User: The target is a putative F420-dependent enzyme of the PPOX class from Actinomycetota, or possibly one domain of it.

Target sequence: MLPNLDDAARARAETRLRDEHEVWITTVRSDGQPQSSPVGFLWDGHSVLIVSQPGSRKVRNLRENPRVALHLEVDRAGDGGDGGILTLEGVATVDPDPIGEREAAAYADKYEEEMRSAELTPEALFADYSAVIRVRPTRVRAY

The starting design is a 64-residue minibinder: SLEKAMEGMTKAEKIKEIKKVISNNKFKVLLLGGKPDSEANMKAIASLYRQIADLYEMKREVAA

Here is the predicted structure of the unmutated complex.
């Protein structure tokens, strides 16, 4: 459940997290330098699942500092009664276990059209993007 | 080329194909974002966003 929002704002934010395909994740190097990149993600009602290649900078950063920020694209077409800005702060872990079967299916369902068009199977994706990152939101800002 | 692949399609079919290519390019951006940082990967991301912009223009022209 997303913290620090009233029921209506939480419902709008959760809808965006379910439906939208791109999030920018910011992680921090050991020397304090923030770094950001665009990634796919899956919201399960409690946490944000991100998959990455094990050699990515974000994976290395998270081993030293679990603090992250996430932000979505500004939703200019929305009519949800706010400015369309959604940011999250959270604590991330790199899961030592591979992605679970139900999560993999849900992720593949979310990106089904894109994966089909790219002729990319879920098995091939998760074999390559095998680092599983789980972000628990600790603060959400919606404007 | 996408134009060649769309030969013989109706307007509605062309719009659907352009949307598929846009979605695929957006997905490539996300895959690159999950890779190790490099100047080459960031340049590839920038190139994909430019292609996406061109594809939106093409879609608008087909729809007109």
């Amino acid at each position: 459940m997303l913290p620090n929002l009233d029921d209506a704002a939480r419902a709008r934010a959760e809808t965006r997290l379910r439906d939208e395909h791109e999030v920018w994740i910011t992680t921090v190097r050991s020397d304090g330098q923030p770094q950001s990149s665009p990634v796919g993600f899956l919201w399960d009602g409690h946490s944000v699942l991100i998959v990455s290649q094990p050699g990515s900078r974000k994976v290395r950063n998270l081993r030293e500092n679990p603090r992250v920020a996430l932000h979505l694209e500004v939703d200019r077409a929305g009519d949800g009664g706010d400015g369309g800005i959604l940011t999250l702060e959270g604590v991330a872990t790199v899961d030592p276990d591979p992605i679970g079967e139900r999560e993999a299916a849900a992720y593949a369902d979310k990106y089904e059209e894109e994966m089909r068009s790219a002729e990319l199977t879920p098995e091939a994706l998760f074999a390559d993007y095998s680092a599983v990152i789980r972000v628990r939101p600790t603060r959400v800002r919606a404007y | 080329s996408l134009e060649k692949a769309m030969e013989g399609m109706t307007k509605a079919e062309k719009i659907k194909e352009i949307k598929k290519v846009i979605s695929n390019n957006k997905f490539k951006v996300l895959l690159l974002g999950g890779k190790p940082d490099s100047e080459a990967n960031m340049k590839a991301i920038a190139s994909l966003y430019r292609q996406i912009a061109d594809l939106y223009e093409m879609k608008r022209e087909v729809a007109a």

What site does it occupy?

Model: The site spans strands, helices and loops of the target. All structures and binding effects here are computed rather than measured.

The binder's second helix supplies most of the interface. Its F27 rests against target Y111, E114, M115 and L120, its V29 against target P38, and its L30 against target E22, P38 and V39. Binder L31 meets target L120 and Y129. The backbones of binder L31, G33 and G34 hydrogen-bond to target Y129, K58, and both S52 and Q53, respectively. In the following loop, binder K35 and P36 lie against target Q53.

User: For the first step, estimate whether I45V improves, impairs or maintains binding.

Model: It is predicted to impair binding. Binder I45 sits in the third helix and has no steady contact with the target, yet the valine variant cannot be placed reliably. Losing a methyl group might loosen the binder's own packing, but the interface contacts don't explain the result.

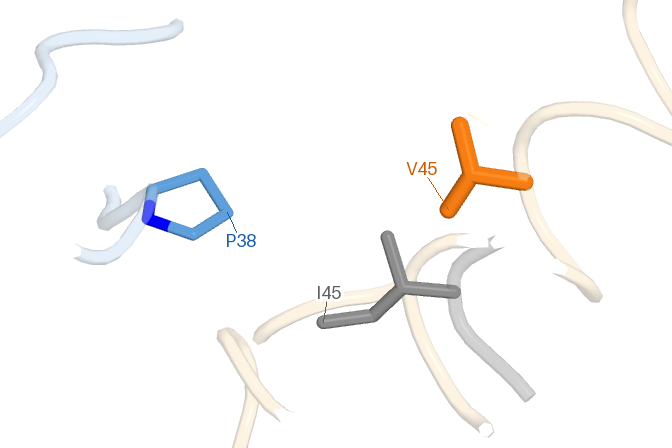
Binder mutation I45V is laid onto the earlier design's pose near target P38, with the old side chain gray, the new one orange and the target blue. Dashes in these pictures mark polar contacts in a single prediction; the text counts only contacts that most of the models share.

User: Is L30W an improvement or a regression over the best design so far?

Model: A predicted regression. Binder L30, in the second helix, fits against target E22, P38 and V39, whereas tryptophan leaves the binding mode uncertain. Its double ring may be too bulky for that patch.

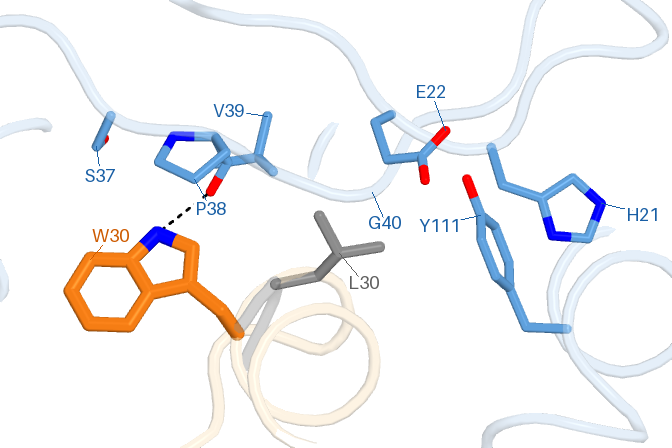
Binder mutation L30W is shown with target H21, E22, P38, V39 and G40.

User: Does L32Y disrupt association with the target, promote it or leave it alone?

Model: It is expected to disrupt association. Binder L32, also in the second helix, only grazes target Y129. Tyrosine adds a ring and a hydroxyl, but no dependable pose emerges to show what they would touch.

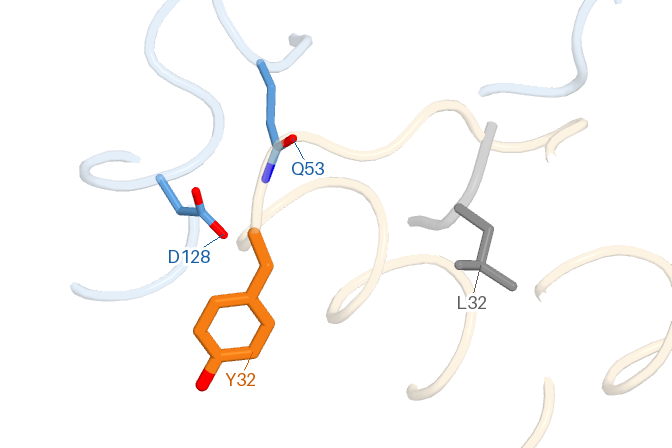
Binder mutation L32Y is laid onto the earlier design's pose near target Q53 and D128.

User: Does L32W raise affinity, lower it or neither?

Model: It lowers predicted affinity. The leucine's faint contact with target Y129 gives way to an uncertain placement of the binder. As with tyrosine, a large ring may be hard to accommodate at this edge of the interface.

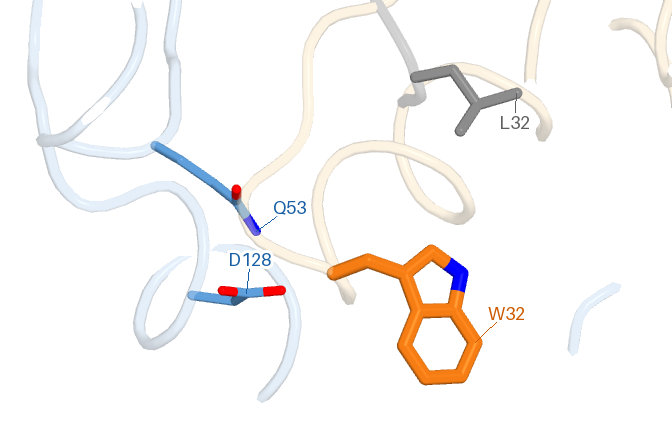
Binder mutation L32W is overlaid on the earlier design's pose beside target Q53 and D128.

User: Describe how K35H binds compared with the best design so far.

Model: It is modelled to bind more weakly. Binder K35, in the loop after the second helix, lies along target Q53 and Y129. With histidine there is no well-defined complex, perhaps because a short, rigid ring cannot follow that surface as flexible lysine does.

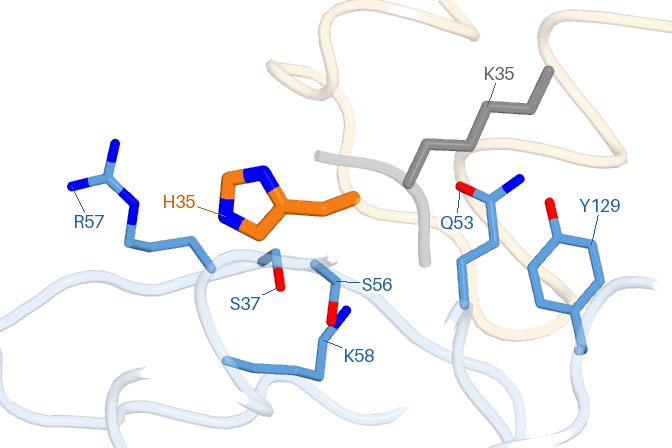
Binder mutation K35H is shown with target Q53, S56, R57, K58 and Y129.

User: Label L31F as a gain, a loss or neutral for binding.

Model: A predicted loss. Binder L31, in the second helix, nestles against target L120 and Y129, and its backbone hydrogen-bonds to that tyrosine. Phenylalanine is also hydrophobic but yields no reliable pose, which suggests that shape matters here.

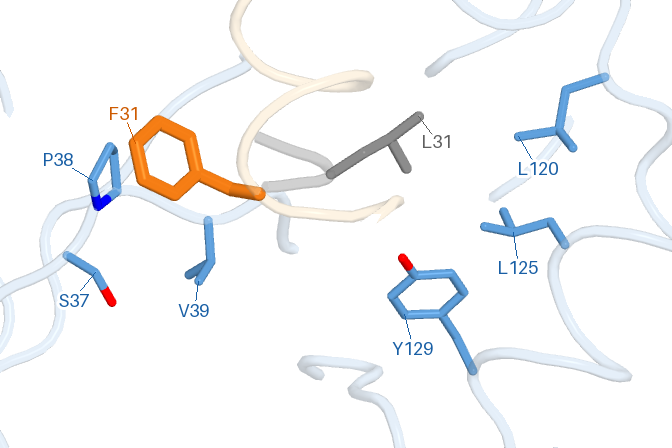
Binder mutation L31F is shown with target L120, L125 and Y129.

User: Would you expect L32F to improve, impair or maintain binding?

Model: It is expected to impair binding, so the starting design remains the best so far. Where leucine brushes target Y129, phenylalanine leaves the binder's position unresolved. Since this ring has no polar group, bulk or shape is a likelier common problem for the aromatics here than polarity.

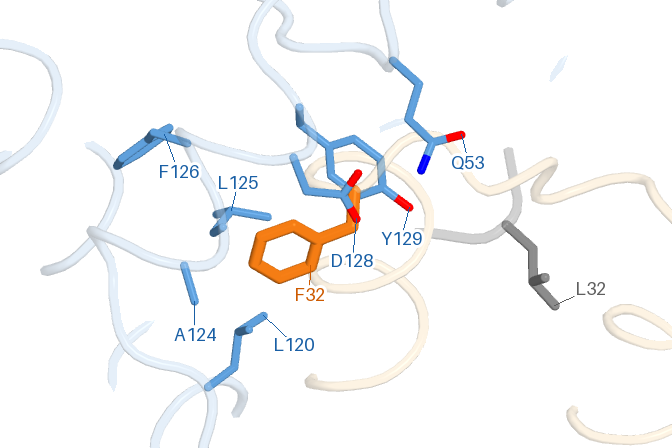
Binder mutation L32F is laid onto the earlier design's pose near target Q53, L125, D128 and Y129.

User: In terms of binding, is G33F an improvement or a regression?

Model: A large predicted improvement. Binder G33, near the end of the second helix, offers only a backbone hydrogen bond to target K58. Phenylalanine keeps that bond and lays its ring against S37 and P38 on a target strand. Aromatic rings pair well with proline, so covering this surface plausibly explains the gain. Elsewhere, binder N24 now touches target S117, while binder V29 leaves target P38. G33F is carried forward.

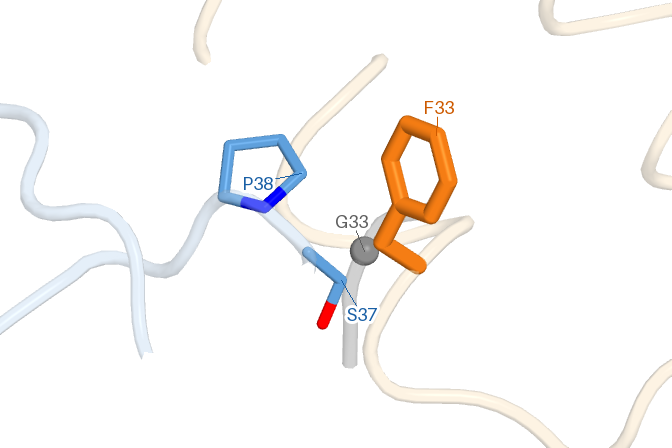
Binder mutation G33F is shown with target S37 and P38.

User: With G33F in place, how does L32F affect association?

Model: It is predicted to disrupt association severely. The leucine's light touch on target Y129 is gone, the new ring finds no steady partner, and the pose shifts. Binder S23 and N24 gain hydrogen bonds to target E114, and binder K26 gains a salt bridge to target E73. However, binder L30 leaves target E22, and hydrogen bonds disappear from binder N24 to target S117 and from the binder's L31 backbone to target Y129. The harm may therefore be indirect, through displacement of the helix.

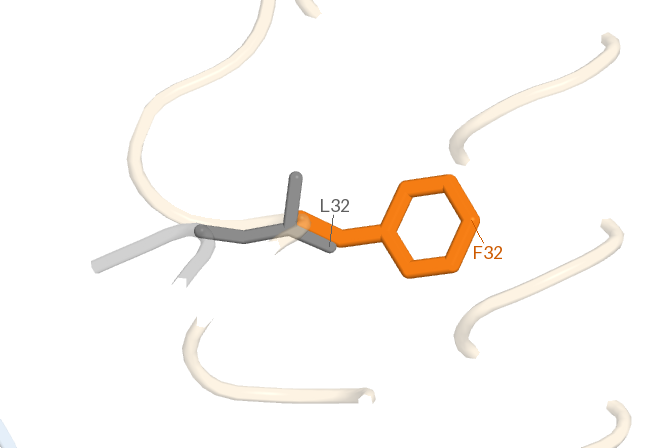
Binder mutation L32F is shown with no target residue close enough to be drawn.

User: Does L30E increase affinity, reduce it or leave it unchanged?

Model: It reduces computed affinity. Glutamate retains leucine's contacts with target P38 and V39 and hydrogen-bonds to the backbone of target G40, but it brings a negative charge close to target E22. Repulsion is a plausible cause. Despite gains elsewhere, including binder F27 against target A118, the backbones of binder F33 and G34 lose their bonds to target K58 and S52.

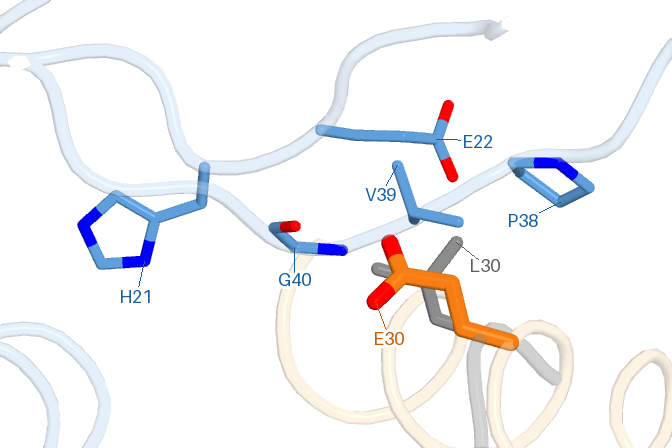
Binder mutation L30E is shown with target E22, P38, V39 and G40.

User: How does F33D bind compared with the best design so far?

Model: More weakly, by prediction. Aspartate forms a salt bridge with target R57 but gives up the ring's contacts with target S37 and P38 and the backbone bond to target K58. Binder G34 also loses its bond to target S52. New polar contacts, including binder K28 to target S117, apparently do not make up for uncovering the strand.

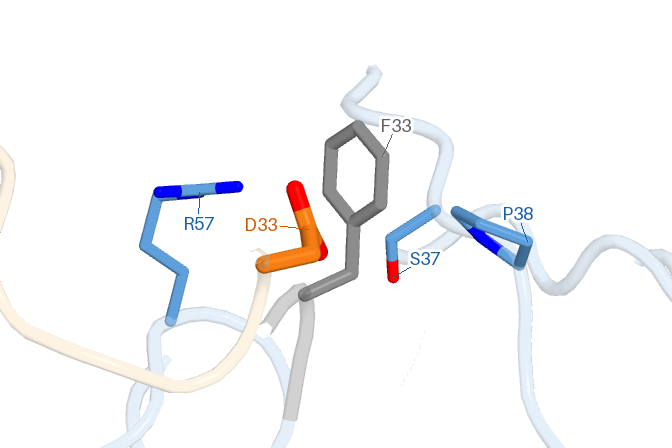
Binder mutation F33D is shown with target S37, P38 and R57.

User: Is the next step, L30F, a gain, a loss or neutral?

Model: A predicted gain. Phenylalanine keeps leucine's contacts with target E22, P38 and V39 and extends to H21 and G40. A flat, uncharged ring seems to cover this patch more fully without tryptophan's bulk. Binder K26 also gains a salt bridge to target E22, and binder S23 settles against target E114. L30F/G33F becomes the best design so far.

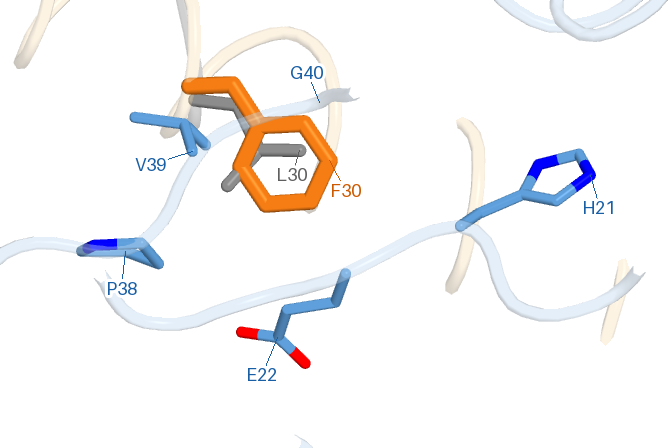
Binder mutation L30F is shown with target H21, E22, P38, V39 and G40.

User: Estimate whether G34D improves, impairs or maintains binding.

Model: It roughly maintains predicted binding. Binder G34 ends the second helix and hydrogen-bonds through its backbone to target S52 and Q53. Aspartate also bonds to both, touches target S56 and Y129, and forms a salt bridge with target K58. Meanwhile, binder F33 loses its backbone bond to that lysine, and binder K35 and P36 leave target Q53. The gains and losses appear to cancel, and glycine stays.

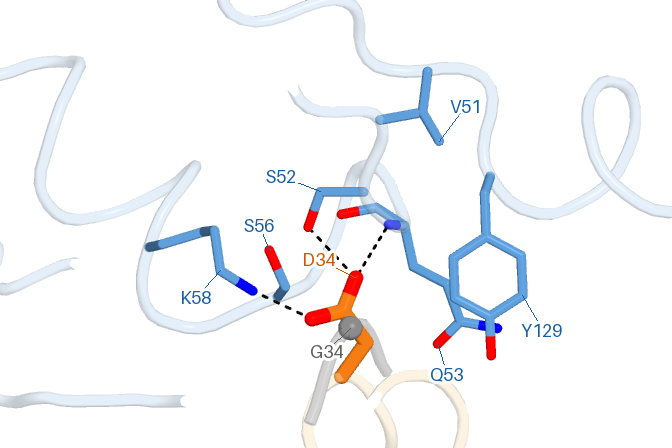
Binder mutation G34D is shown with target S52, Q53, S56, K58 and Y129.

User: Is K20R an improvement or a regression?

Model: Neither, as it is predicted to perform on par. Binder K20, earlier in the second helix, rests against target E113. Arginine keeps that contact and adds a salt bridge, which may be worth little because water competes for charged groups. The mutation is not carried forward.

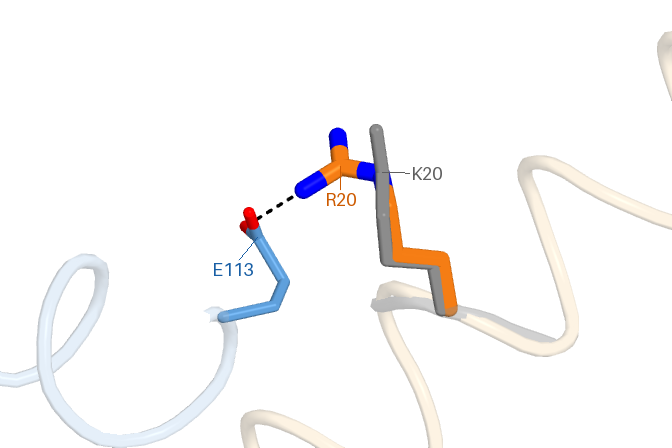
Binder mutation K20R is shown with target E113.

User: Does F30W disrupt association, promote it or leave it alone?

Model: It is expected to disrupt association, so phenylalanine stays. Of the old ring's partners, tryptophan keeps only target V39, leaving H21, E22, P38 and G40 for V51, L125 and Y129. The pose shifts, and although binder K20 gains a salt bridge to target E113, binder L31 loses its backbone bond to target Y129 and binder F33 leaves target S37. As with L30W, the ring seems too large for the original patch.

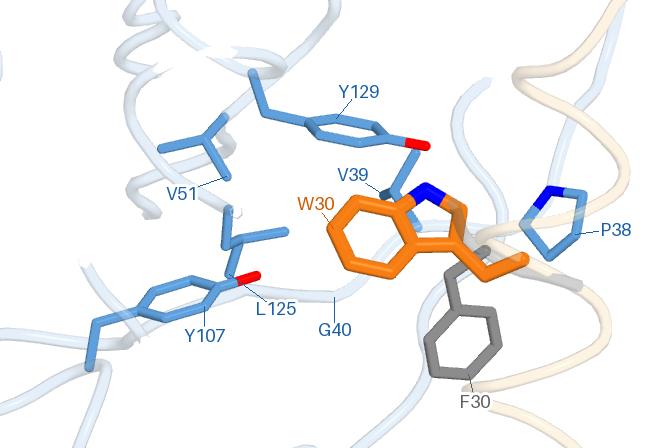
Binder mutation F30W is shown with target P38, V39, V51, L125 and Y129.

User: Does F27R raise affinity, lower it or neither?

Model: It lowers predicted affinity sharply. Binder F27, in the second helix, sits against Y111, E114 and M115 on a target helix, and with arginine no trustworthy pose remains. Despite the nearby glutamate, this surface appears to suit a hydrophobic ring better than a flexible, charged side chain.

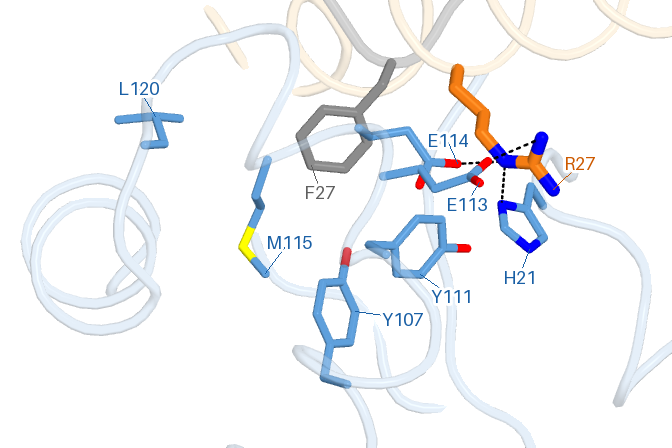
Binder mutation F27R is shown with target Y111, E113, E114 and M115.

User: Which design is best overall?

Model: The L30F/G33F design, which is predicted to bind far better than the start and has a confidently modelled interface.

Final sequence: SLEKAMEGMTKAEKIKEIKKVISNNKFKVFLLFGKPDSEANMKAIASLYRQIADLYEMKREVAA

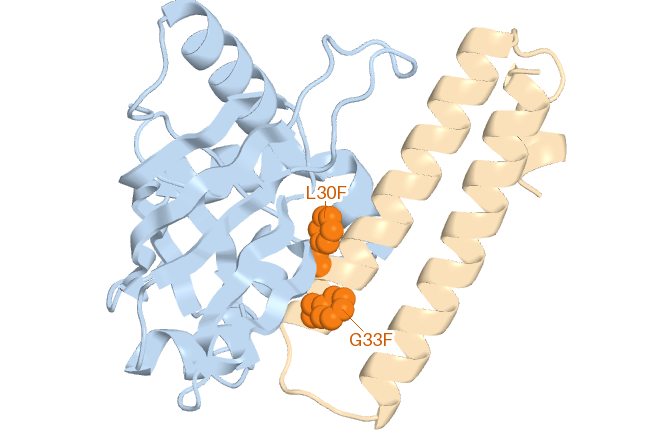
The whole final complex is shown with the target pale blue, the binder pale orange and the side chains changed by L30F/G33F as orange spheres.

User: What does this target want from a binder?

Model: The predictions favor a helix with well-sized hydrophobic side chains. That means phenylalanine at binder position 27 against target Y111, E114 and M115, at position 30 across target H21, E22 and P38 to G40, and at position 33 over target S37 and P38. Leucine suits position 31, beside target L120 and Y129.

Around this core, the favored design keeps backbone hydrogen bonds from binder L31, F33 and G34 to target Y129, K58, S52 and Q53. Binder K26 forms salt bridges with target E22 and E73, and binder D37 with target R57, though no step tests those binder residues directly. Binder position 20 accepts lysine or arginine, and position 34 glycine or aspartate, so an added salt bridge need not improve predicted binding.

On the binder, the predictions favor avoiding arginine at 27, glutamate or tryptophan at 30, phenylalanine at 31, aromatics at 32, aspartate at 33, histidine at 35 and valine at 45. Added bulk appears useful where it covers more of the target around P38 while leaving the binder's helix in place.